Mutating a minibinder against an SMI1/KNR4 family protein

The target was an SMI1/KNR4 family protein from Hymenobacter.

Target sequence: MEIERFVEQVTACRPTAEELRARYANPDYEREVDRQFDVQVVNAVQAGRTQLETLLTGTTLPQLSIAGIQWNSAFEPLEESGWEPMLHFASFHEDYLCVSADFRTLYYFDYHCLFQDTNNVVSWPYRDASFLEAVLFLLRVDTAFEYRNQVPEAGAFRTLRDLLGEGSDQFAYTVMAQYAP

Starting binder sequence: MSMSEEDAEEIDELVEEILEAAEEAAASGSMSDEDIEEFAYMAEFIRDNKGNFKSQYAFALLRYILDQLQK

All structures and outcomes described here were predicted by computation, and none was measured in an experiment.

Round 1. Mutating the binder from Y to R at position 41, N to S at 52 and Y to F at 57 was computed to be unfavorable, leaving the starting design as the running best. Y41 had hydrogen-bonded to target D169 and rested against target Y173, whereas R41 lay near target R161, probably causing repulsion. S52 kept a backbone hydrogen bond to target Q170, and F57 retained the tyrosine's contacts.

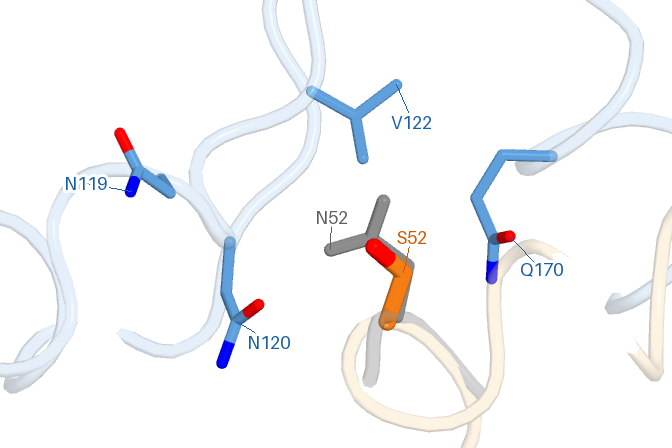
N to S at position 52, with the old side chain gray, the new one orange and target N119, N120, V122 and Q170 blue. In every panel, a dashed line is a polar contact in that particular model; only those that persist from model to model count as bonds in the text.

Round 2. F to W at position 39, N to H at 52 and L to F at 61 were together computed to be strongly unfavorable. W39 extended from target A154 to E153 and F157, H52 hydrogen-bonded to the target's N119 backbone, and F61 kept the leucine's partners. However, binder F53 and Y57 lost target Y173 and A177, respectively, suggesting that the bulkier rings displaced their neighbors.

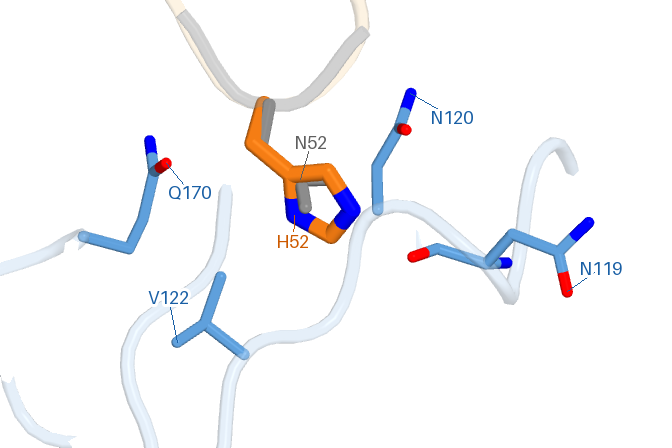
N to H at position 52, beside target N119, N120, V122 and Q170.

Round 3. Pairing F to M at position 45 with L to I at 61 was computed to be highly unfavorable. Of target D169, Q170 and Y173, which F45 had covered, M45 reached only D169. In the binder's third helix, I61 kept target Y173 but lost F157 and A177. Hydrogen bonds to target D169 and Q170 also disappeared, so poorer packing may have loosened the surrounding interface.

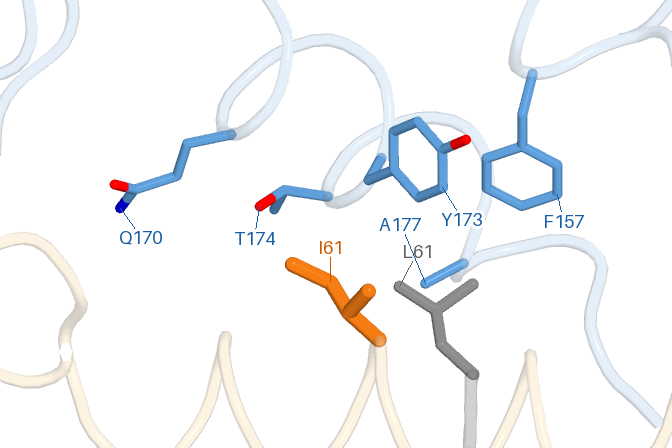
L to I at position 61, with target F157, Y173 and A177.

Round 4. The combination of E to R at position 38, M to Q at 42 and N to H at 52 was computed to be very unfavorable. No reliable bound arrangement emerged. In the running best, E38 formed salt bridges with target R158 and R161, and M42 lay against target F157 and Y173. Reversing that charge and placing an amide against aromatic rings were both plausible penalties.

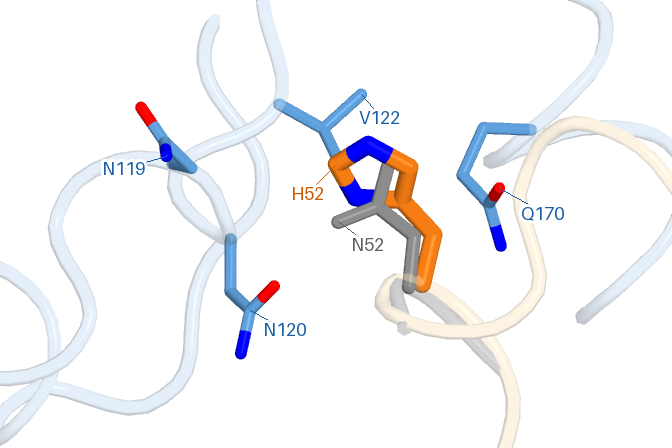
N to H at position 52, overlaid on the earlier design's pose near target N119, N120 and Q170.

Round 5. M to S at position 1 and Y to F at 64 were computed to be favorable, and both entered the running best. F64, in the third helix, gave up a hydrogen bond to the target's P152 backbone but added target V151 to its packing with F157 and A180. That nonpolar patch may prefer a ring without a hydroxyl. Binder residue 1 only grazed the target in either form, although its contribution was not isolated.

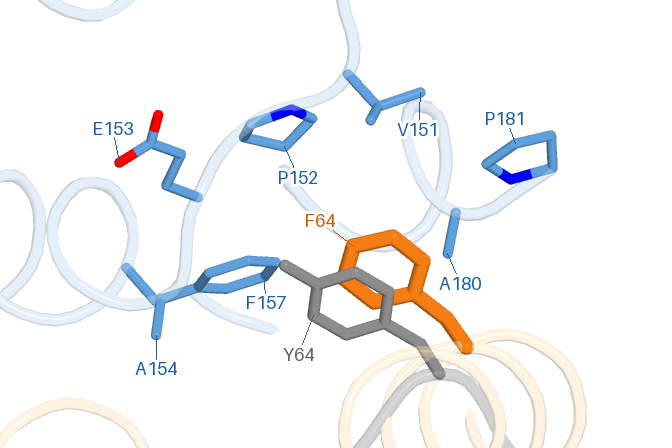
Y to F at position 64, among target V151, P152, F157 and A180.

Round 6. Introducing D to R at position 35, E to F at 38 and F to L at 53 was computed to be strongly unfavorable. The binder could not be placed with confidence. The mutations removed two acidic groups from the second helix, including the partner of target R158 and R161, and a loop ring that had contacted target Q170 and Y173. Lost charge complementarity was a likely contributor.

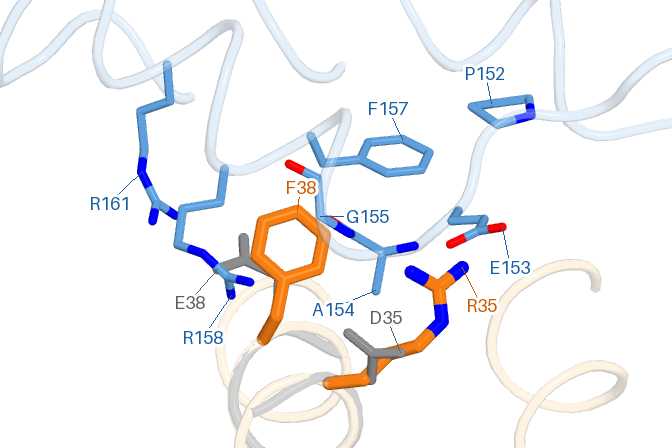
E to F at position 38 and D to R at 35, overlaid on the earlier design's pose near target A154, R158 and R161.

Round 7. With F to Y at position 39, G to N at 51 and N to K at 52, the design was computed to be favorable and became the running best. Y39 still leaned on target A154 and now hydrogen-bonded to its backbone. K52 lost target V122 but bonded to the target's N119 backbone while keeping the link to Q170. N51 merely brushed target N120, to which the glycine had hydrogen-bonded, and binder Y41 gained contact with target R161. The new bonds may have outweighed the losses.

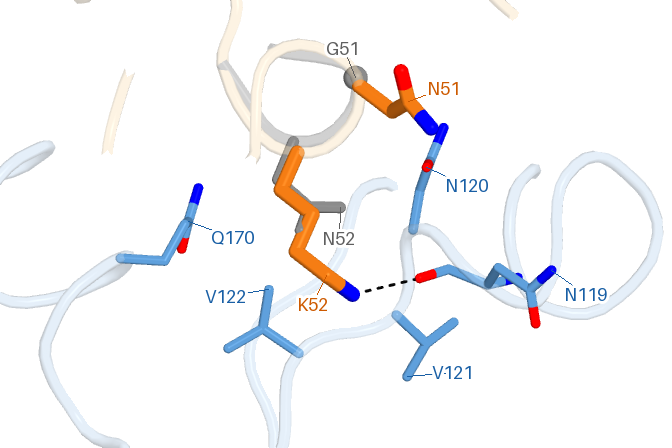
N to K at position 52 and G to N at 51, with target N119, N120, V122 and Q170.

Round 8. E to L at position 38, combined with L to I at 61, was computed to be highly unfavorable. L38 preserved packing against target A154 and R158 but could not form the salt bridges to R158 and R161, suggesting that filling this site was insufficient without the charge. I61 lost target F157, so the penalty could not be assigned to position 38 alone.

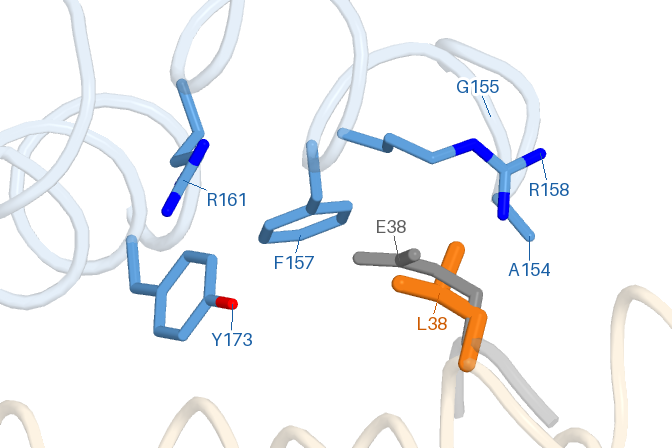
E to L at position 38, facing target A154, R158 and R161.

Round 9. The mutations Y to M at position 41, F to H at 45 and L to I at 61 were computed to be very unfavorable. M41 made no persistent contact where tyrosine had engaged target R161 and D169. H45 kept only target D169, I61 again missed target F157, and binder F53 left target Y173. The smaller side chains at 41 and 45 apparently could not span this surface.

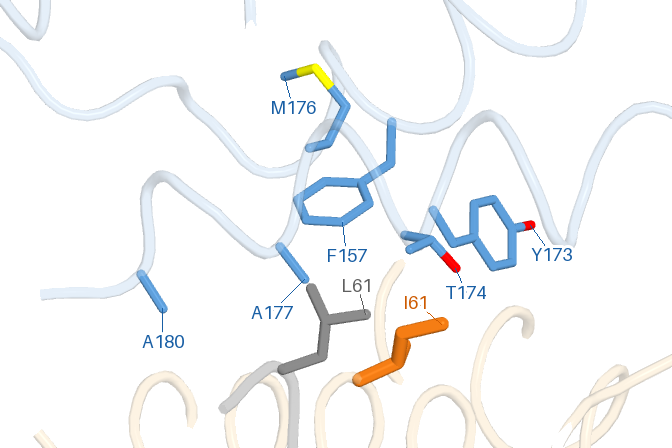
L to I at position 61, near target F157, Y173, T174 and A177.

Round 10. Changing Y to F at position 41 and F to L at 45 was computed to be strongly unfavorable. Both new residues touched target D169 and Y173, but F41 lacked the hydroxyl that had bonded to D169, and L45 missed target Q170. Binder K52 and F53 also lost their respective links to target Q170 and Y173. Hydrophobic character alone seemed inadequate here, even with a new hydrogen bond from binder E38 to target Y173.

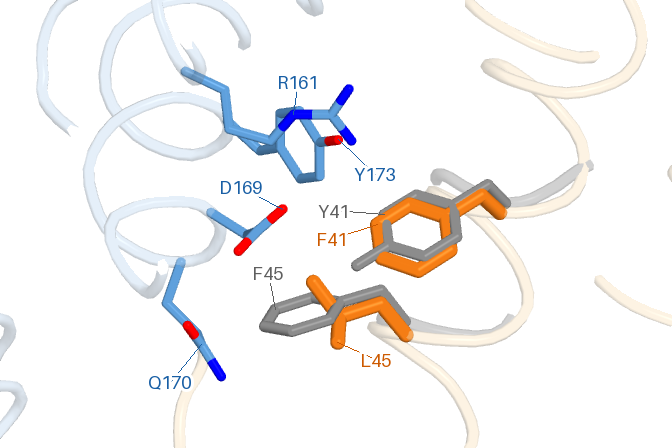
F to L at position 45 and Y to F at 41, with target R161, D169, Q170 and Y173.

Round 11. A variant carrying E to R at position 38, Y to F at 39 and Y to R at 57 was computed to be highly unfavorable. It yielded no dependable model of the complex. Judging from the earlier contacts, R38 would have faced two target arginines, F39 could not have bonded to target A154, and R57 would have brought charge onto target T174 and A177.

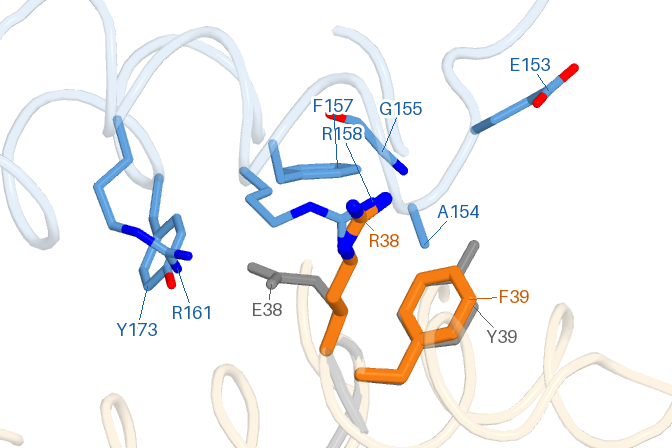
E to R at position 38 and Y to F at 39, overlaid on the earlier design's pose near target A154, R158 and R161.

Round 12. K to Y at position 54, Y to V at 57 and D to R at 67 were computed to be favorable, and all were carried forward. In the loop, Y54 replaced a salt bridge to target D95 with a hydrogen bond and packing. V57 kept target T174 but not A177, and binder L61 lost target F157. R67 hydrogen-bonded to the backbone of the target's terminal P181, whereas D67 had made no lasting contact. This added anchor may have offset the reduced packing.

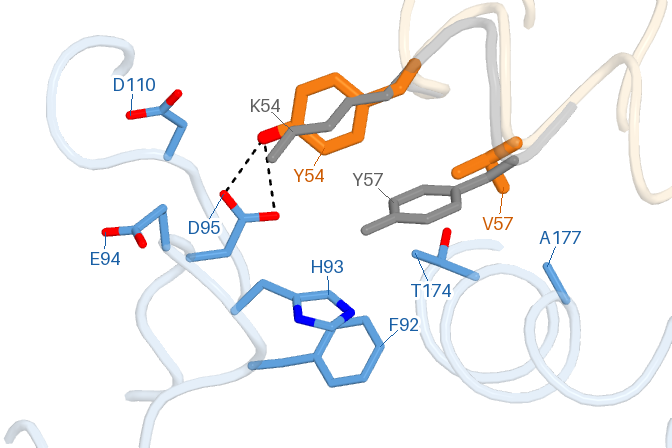
Y to V at position 57 and K to Y at 54, with target D95, T174 and A177.

Round 13. Together, F to L at position 45, V to N at 57 and F to Y at 64 were computed to be very unfavorable. The binding geometry was too uncertain for new contacts to explain this. Possible causes were the loss of the ring over target Q170 and Y173, a polar amide against target T174, and the restored hydroxyl near target V151.

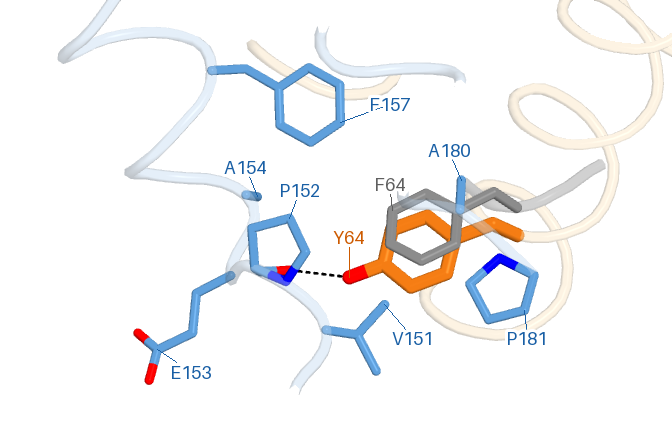
F to Y at position 64, beside target V151, P152, F157 and A180.

Round 14. The effect of S to P at position 4, E to A at 16 and Y to K at 54 was computed to be roughly neutral, and the running best was retained. Binder positions 4 and 16 had no stable target contact before or after. K54 restored the salt bridge to target D95, apparently a fair substitute for tyrosine. This suggested that the gain in round 12 owed more to position 57 or 67.

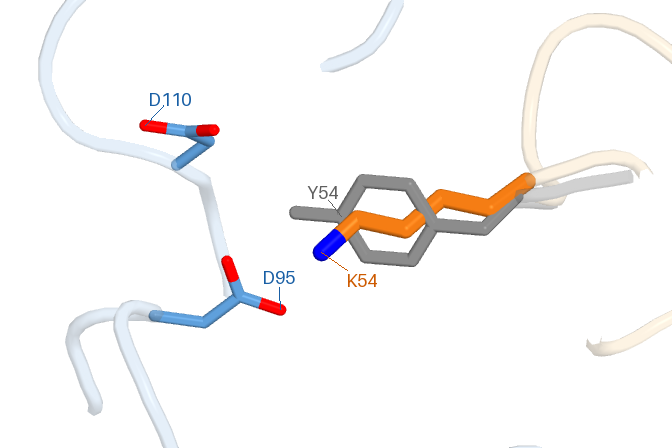
Y to K at position 54, with target D95 and D110.

Round 15. Mutating Y to R at position 54, V to Q at 57 and F to V at 64 was computed to be strongly unfavorable. R54 formed a salt bridge with target D95, and Q57 hydrogen-bonded to target Y108 and Q170, but V64 exchanged target V151, F157 and A180 for A177 alone. The binder shifted, breaking the links from its E38 to target R161 and from its Y41 to target R161 and D169. The new polar contacts seemingly did not repay these losses.

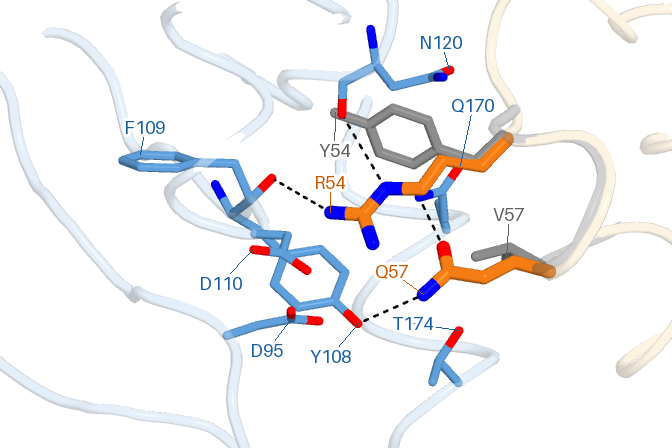
Y to R at position 54 and V to Q at 57, with the old binder overlaid on the new pose near target D95, Y108, N120 and Q170.

The best design overall came from round 12. It combined the mutations of rounds 5, 7 and 12 and was computed to be far more favorable than the start, with a confidently predicted interface.

Final binder sequence: SSMSEEDAEEIDELVEEILEAAEEAAASGSMSDEDIEEYAYMAEFIRDNKNKFYSQVAFALLRFILRQLQK

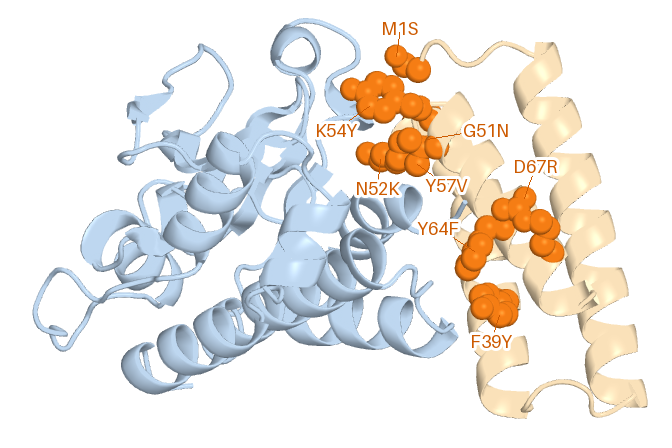
The final complex, with the target pale blue, the binder pale orange and side chains that differ from the start as orange spheres.

Because mutations always came in groups, individual preferences remained inferences. In the binder's second helix, the predictions favored an acidic E38 opposite target R158 and R161, a Y41 hydroxyl for target D169, and nonpolar M42 and aromatic F45 around target Y173, assisted by the binder's loop residue F53. In the third helix they favored leucine at 61, an uncharged residue such as valine at 57, and phenylalanine at 64 against target V151, F157 and A180. At the margins, they favored side chains able to hydrogen-bond to the target backbone, notably K52 and R67, with tyrosine or lysine at 54 for target D95. Binder Y39 was retained, although its hydrogen bond was absent from the final model.

The predictions argued against removing or reversing the charge at binder position 38, replacing the aromatic residues at 41 and 45, placing isoleucine or phenylalanine at 61, putting an amide or arginine at 57, and shrinking 64. Additional peripheral contacts did not rescue designs that had lost the central ones.